The target was an imidazolonepropionase-like domain-containing protein from Streptomyces bauhiniae. The site, addressed by an 82-residue minibinder, combined arginine-rich helices and neighbouring loops with the target's C-terminal strand and tail.

Target sequence: MLTLHVAENSPETAVLIDGSTVVAVGPYENLTAAAPQARVRRWPGILTPGLLNPYAPELLEATYHPDPREADALGTEPITGERAAEIFRKNPAALGASARRGVQRMLAHGTVAVAGELRSRAAADVVRRAGLAVGQRPSRLPGPPSLSPRPLILLPPLTQQGPARFAVFDVASREELVKRGAGTCVATVMAGRLVYRSR

Starting binder: LKMKKIKDNDGGYNMSELSDDGGVSKYKVGDLNIYLVVKPKSKKKFKVILDKDDEDYLLESFKKYKEAEKYLKKAKKELEKE

The two are predicted to dock like this:
Amino acid sequence: MLTLHVAENSPETAVLIDGSTVVAVGPYENLTAAAPQARVRRWPGILTPGLLNPYAPELLEATYHPDPREADALGTEPITGERAAEIFRKNPAALGASARRGVQRMLAHGTVAVAGELRSRAAADVVRRAGLAVGQRPSRLPGPPSLSPRPLILLPPLTQQGPARFAVFDVASREELVKRGAGTCVATVMAGRLVYRSR
Amino acid sequence: LKMKKIKDNDGGYNMSELSDDGGVSKYKVGDLNIYLVVKPKSKKKFKVILDKDDEDYLLESFKKYKEAEKYLKKAKKELEKE
Repeated sequence: MLTLHVAENSPETAVLIDGSTVVAVGPYENLTAAAPQARVRRWPGILTPGLLNPYAPELLEATYHPDPREADALGTEPITGERAAEIFRKNPAALGASARRGVQRMLAHGTVAVAGELRSRAAADVVRRAGLAVGQRPSRLPGPPSLSPRPLILLPPLTQQGPARFAVFDVASREELVKRGAGTCVATVMAGRLVYRSR
Repeated sequence: LKMKKIKDNDGGYNMSELSDDGGVSKYKVGDLNIYLVVKPKSKKKFKVILDKDDEDYLLESFKKYKEAEKYLKKAKKELEKE
């Protein structure tokens, strides 16, 4: 099935996909003319290649991500520092489940690739099962670990025959994305599948 | 059920995707889906949302997960009566 993704503020970068593969990237008007039968998905904001988050070990092995059923006791936000260390020390088996929830939070921030060496097999398995690409960690990481790191690291432009992998952010421009951060993500697509949609 | 159409996306997490054991955070009733979503920046951060005809509607908001879970179950039963 052919699907044409377009975001309102980036009409020059529409993406035509077939299954898990990019068929074409370019102006929306050209792609609709070339594939008039394609199912159209419209989004607010801008369509991007998605983000690399270079803090995989910090966010998946040193951060505890609460389960919804724990939220009344632990809150909804990721837990870091000594509190996280104590949770994992008292329950080492929690790392895998916590890492899975961390990956879901990454997908909700338009992250489609991660970097940084993972020490735990459980965390590495979660990353692999999610289909996250593994990229190179930059030699300098000036900001603190975050689901919306500063600076944001955009992946290279989508290419024909490449993987159908991208993220949409509800902003007017890339400059606004940098200013407001990755929490503006409204959709994340991995292997042509919508793995996150903002509600 | 009272509904308010959601106009803008403001982020958040779909709780059904966060729960490893599939807790009570999503139901499908015919062509309708109801979800529990967390909006961390909101005072009543647990939202129950109805997906109807590709539109999202806010059904209710809660401060506590347990209250939202109870409401979601009640809303599912009410939708099934139709």

All structures and effects on binding came from computational prediction, and none was measured.

In the first variant, P40N was predicted to weaken the association relative to the starting design. The binder's P40 had rested against target E77, and with asparagine no reliable pose emerged. Proline restricts the backbone, so it may have held this loop in shape.

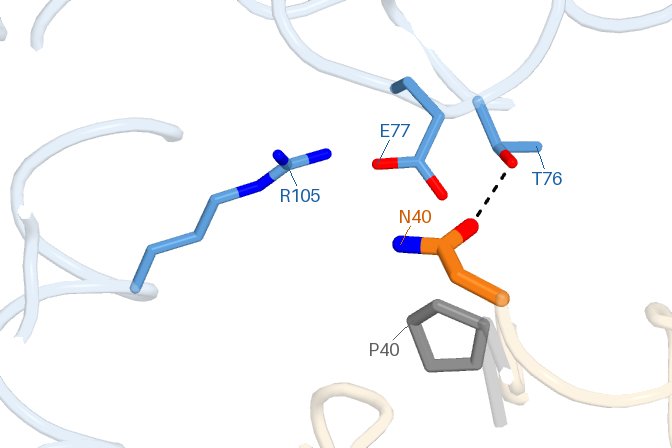
P40N is shown near target T76, E77 and R105, with the old side chain gray, the new one orange and target residues blue. Here and below, any dashes link polar atoms that lie close in one sampled model; the text goes by what most predictions agree on, which may be fewer bonds.

With V37E+K64H, predicted binding diminished. The binder's V37, on its second strand, had lain against target R199, and its K64 against target D72. Glutamate might seem a natural partner for arginine, but the complex could not be placed with confidence, and either change could have been responsible.

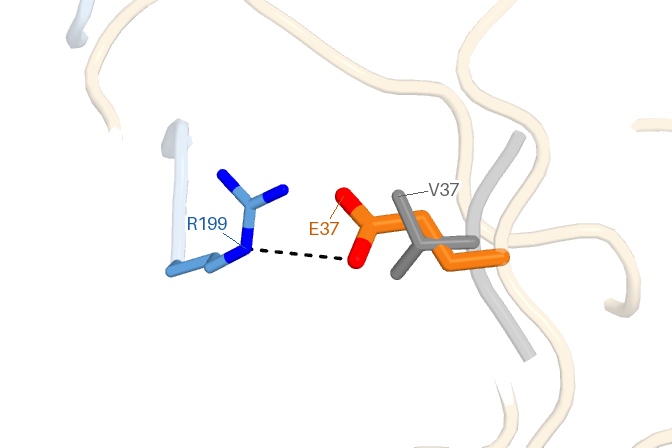
V37E is shown with target R199.

When Y13Q+F46L was made, modelled recognition deteriorated sharply, leaving no dependable pose. The binder's Y13 had covered target R105, A108 and H109, while its F46, on the third strand, met target A71 and T76. Losing these broad aromatic surfaces probably cost packing, though the two changes were not separated.

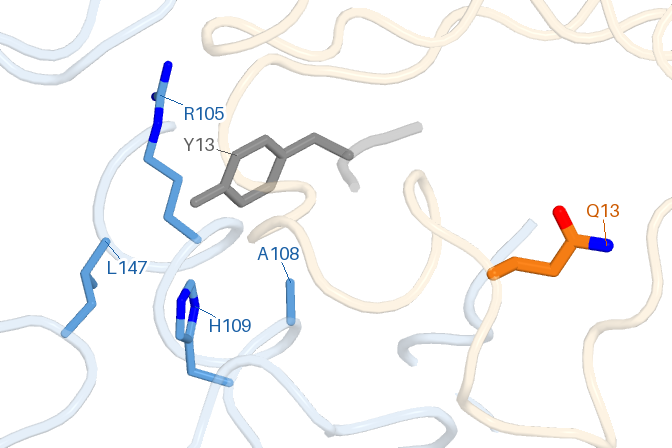
Y13Q is overlaid on the earlier pose, with target R105, A108, H109 and L147.

The E17A variant was expected to bind more weakly than the running best. The binder's E17 had only grazed target Q104, V195 and Y196, and alanine kept just the brush with Q104. Nearby, binder S19 and D20 lost their packing on target P68 and R100, respectively, suggesting that position 17 influenced how the loop sat.

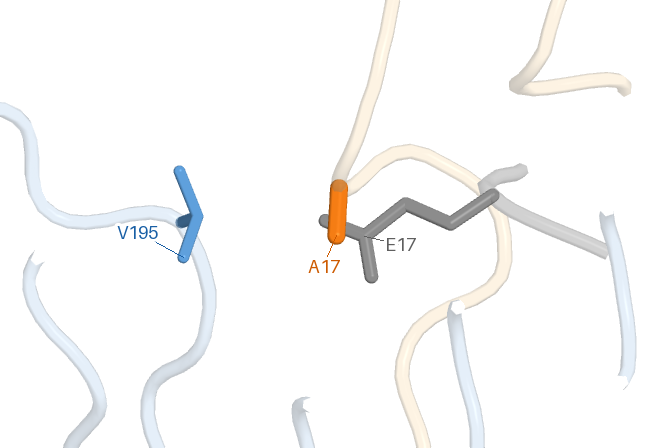
E17A is shown with target V195, the old binder overlaid on the new pose.

Relative to the running best, D10S strengthened the predicted association. The aspartate had scarcely reached target R199, whereas serine settled against target T184. Binder N9 and D20 gained backbone hydrogen bonds to target S198 and D67, respectively, although D20 stopped packing on target R100. A small, neutral side chain probably let the loop seat more closely, and D10S was carried forward.

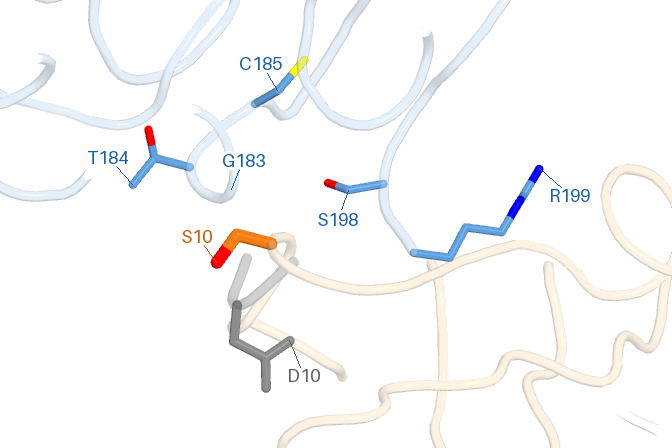
D10S is shown with target G183, T184, C185, S198 and R199.

For E17D+Y65F, computed binding was enhanced. The shorter D17 kept the backbone hydrogen bond that E17 had by then formed with target R100, and added packing on target Q104. On the binder's helix, F65 retained tyrosine's contact with target R69 and its backbone bond to D72, and also packed against target P68 and A71, nonpolar neighbours suited to a ring without a hydroxyl. Binder N9 and V24 gained contact with target R199 and R69, respectively, while binder D8 came near the like-charged target D170. Neither change could be credited alone, and both joined D10S in the running best.

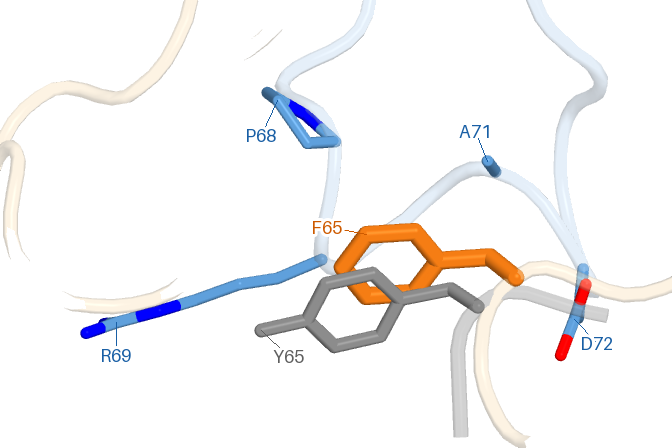
Y65F is shown with target P68, R69, A71 and D72.

Once S19T+D56E was introduced, predicted recognition fell steeply. Threonine packed on target D67 and R69 instead of P68, and its binder neighbour L18 lost a backbone bond to target R100 and contact with R105. The binder's D56 had formed salt bridges with target R197 and R199, but the longer glutamate kept only R199. Both changes were chemically conservative, so geometry was the likely problem.

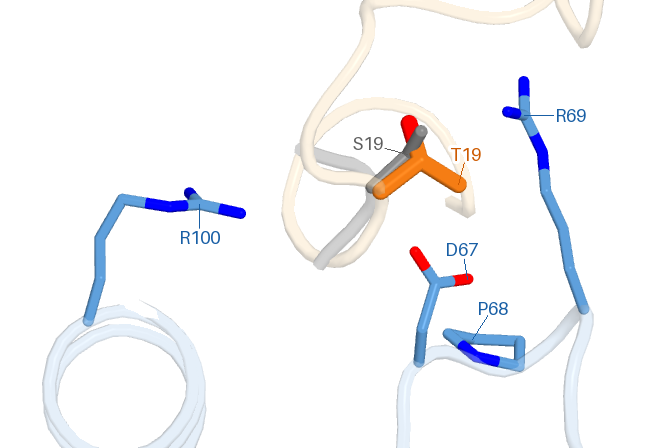
S19T is shown with target D67, P68, R69 and R100.

Modelled binding of the S19Y variant was far weaker than that of the running best. Tyrosine preserved serine's contact with target P68 and its backbone bond to R100, and reached target R69 as well. However, binder V24 came off that arginine, and binder N9 came off target R199. The ring may have crowded the loop, although these modest shifts did not fully explain so large a drop.

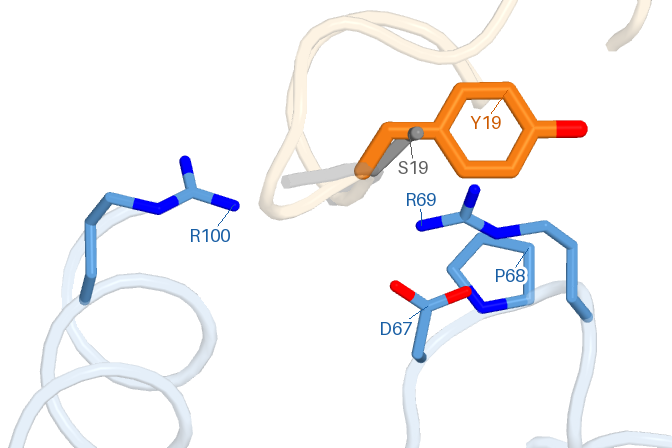
S19Y is shown with target D67, P68, R69 and R100.

Against the running best, N9E+L18R greatly weakened the predicted association. The binder's N9 had engaged target S198 and R199, and its L18 had nestled among target P68, R101 and R105. No trustworthy pose remained. An arginine placed among arginines could be repelled, but the new glutamate may also have contributed.

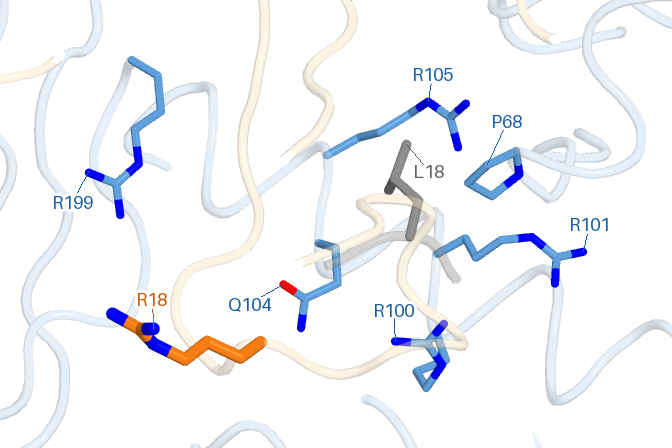
L18R is overlaid on the earlier pose, with target P68, R100, R101, Q104, R105 and R199.

With L18D+K64E, computed binding diminished greatly, and the pose was again uncertain. Aspartate offered the target's arginines an opposite charge but removed the leucine's nonpolar surface, while E64 put an acid where lysine had met target D72. Both charged replacements for L18 were consistent with a need for hydrophobic packing, though neither was tested alone.

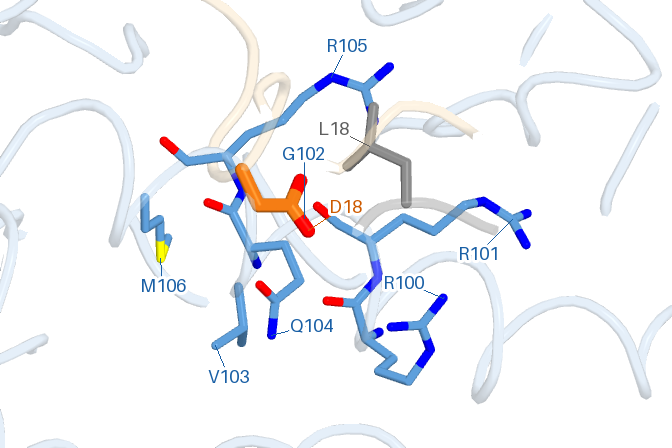
L18D is overlaid on the earlier pose, with target residues R100 through M106.

When V38T+D56N was made, expected recognition deteriorated severely, with no convincing placement of the binder. Its V38 had packed on target T76, and threonine kept the shape while adding polarity. Asparagine likewise resembled D56 but lacked the charge for salt bridges to target R197 and R199. Either loss may have mattered.

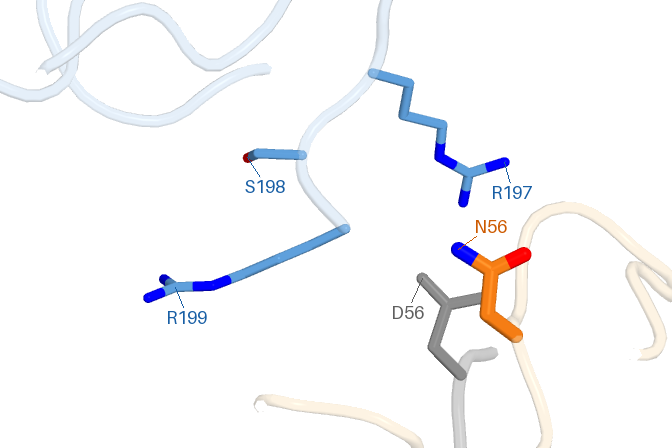
D56N is shown with target R197, S198 and R199.

The S19K variant was predicted to bind far more weakly than the running best. Serine had sat against target P68, and lysine gave no settled pose. Its positive charge near target R100 may have hurt, but excess size was the simpler inference, since it also fitted threonine and tyrosine.

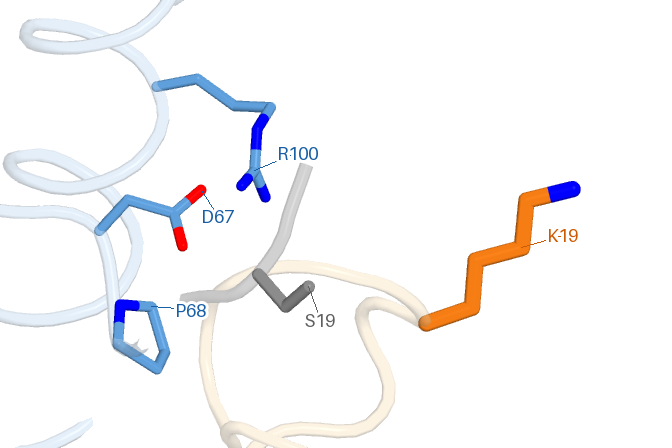
S19K is overlaid on the earlier pose, with target D67, P68 and R100.

Compared with the running best, P40Y weakened the modelled association considerably. Tyrosine packed on target T76 and R105 instead of E77, and the binder shifted. Binder D21 gained a salt bridge to target R100, but binder N9 lost its backbone bond to target S198, and binder Y13 left target A108. As with asparagine, the missing proline may have cost the loop its shape.

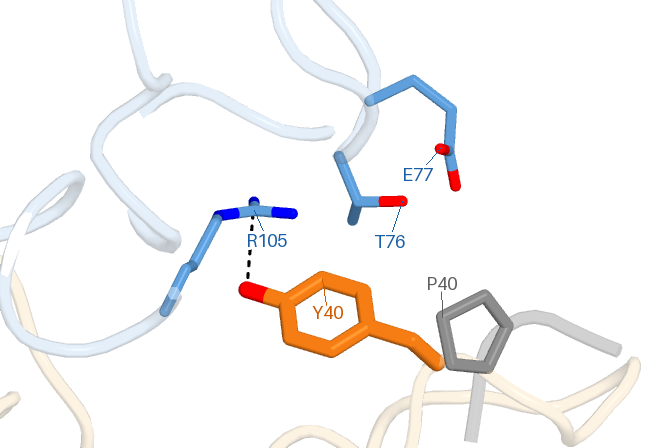
P40Y is shown with target T76, E77 and R105.

For S10V+D17E, predicted binding was much diminished. Valine still touched target T184, but the restored glutamate gave up packing on target Q104, and binder D51 lost a salt bridge to target R197. Both side chains had grown, perhaps disturbing a close fit, though their effects could not be told apart.

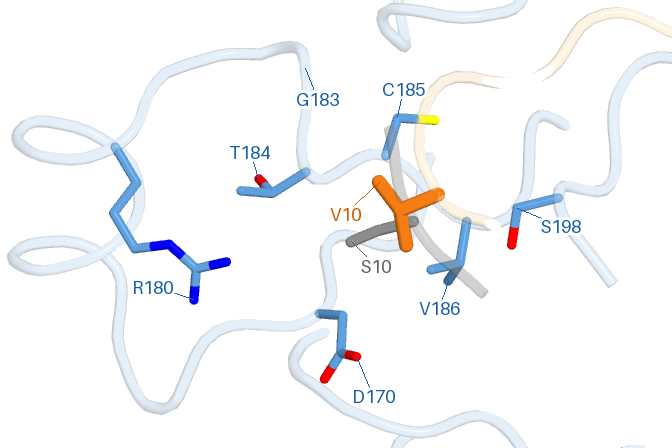
S10V is shown with target residues including G183, T184, V186 and S198.

With S10D+N14A in place, computed recognition deteriorated markedly. The returning aspartate left target T184 and only skimmed S198, while alanine could not supply the hydrogen bond from binder N14 to the backbone of target R197. Binder N9 also lost its hold on target S198 and R199. This agreed with the earlier preference for serine, but the contribution of N14A was unresolved.

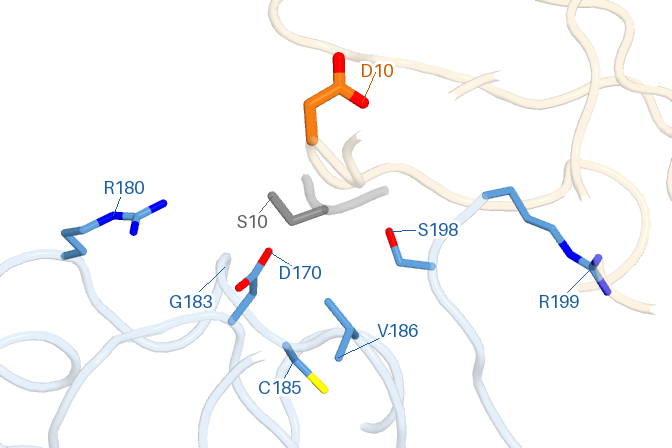
S10D is shown with target residues including D170, G183, S198 and R199.

Binding of the G12M variant was predicted to be much weaker than that of the running best. Methionine kept glycine's backbone bond to target Y196, yet binder Y13 lost contact with target H109, and binder L18 lost its backbone bond to target R100. Despite some new contacts elsewhere, the loop probably needed glycine's conformational freedom.

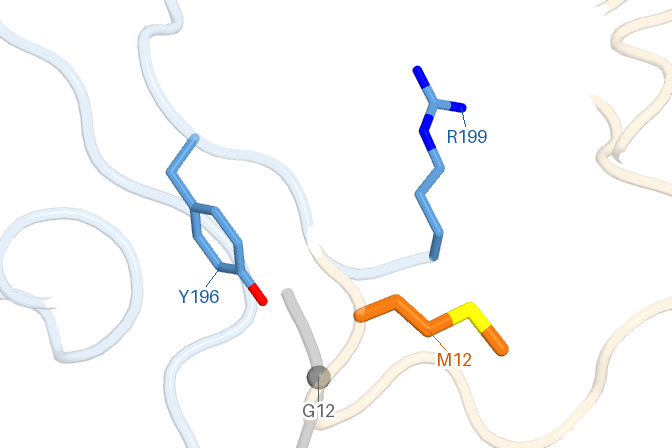
G12M is shown with target Y196 and R199.

The best design overall carried D10S+E17D+Y65F. It was predicted to bind far better than the start, with a confidently modelled interface.

Final binder: LKMKKIKDNSGGYNMSDLSDDGGVSKYKVGDLNIYLVVKPKSKKKFKVILDKDDEDYLLESFKKFKEAEKYLKKAKKELEKE

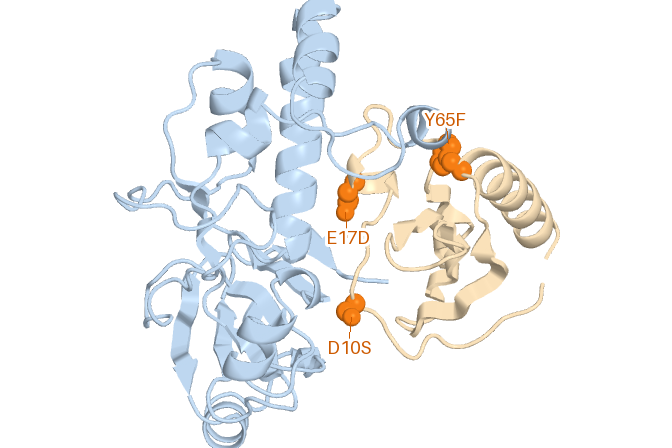
The final complex is shown with the target pale blue, the binder pale orange and side chains differing from the start as orange spheres.

For this target, the predictions favored a closely seated binder loop making backbone hydrogen bonds to target R100, G183, Y196 and S198. Single changes gave the clearest support, favoring serine at binder positions 10 and 19, glycine at 12 and proline at 40.

The remaining preferences rested on modelled contacts and paired changes. They pointed to an aromatic Y13 and a nonpolar L18 against the target helix bearing R105, with a short acidic D17 beside target Q104 and N14 bonding to the backbone of target R197. Binder V38, F46 and F65 supplied hydrophobic packing along the target stretch from P68 to T76. At the target's tail, binder D51 and D56 paired with R197 and R199, while binder Y35, V37 and I49 packed on R199.

The predictions discouraged enlarging the small loop residues, replacing P40 and, less certainly, altering D56 or trading nonpolar packing for charge, even beside the target's arginines.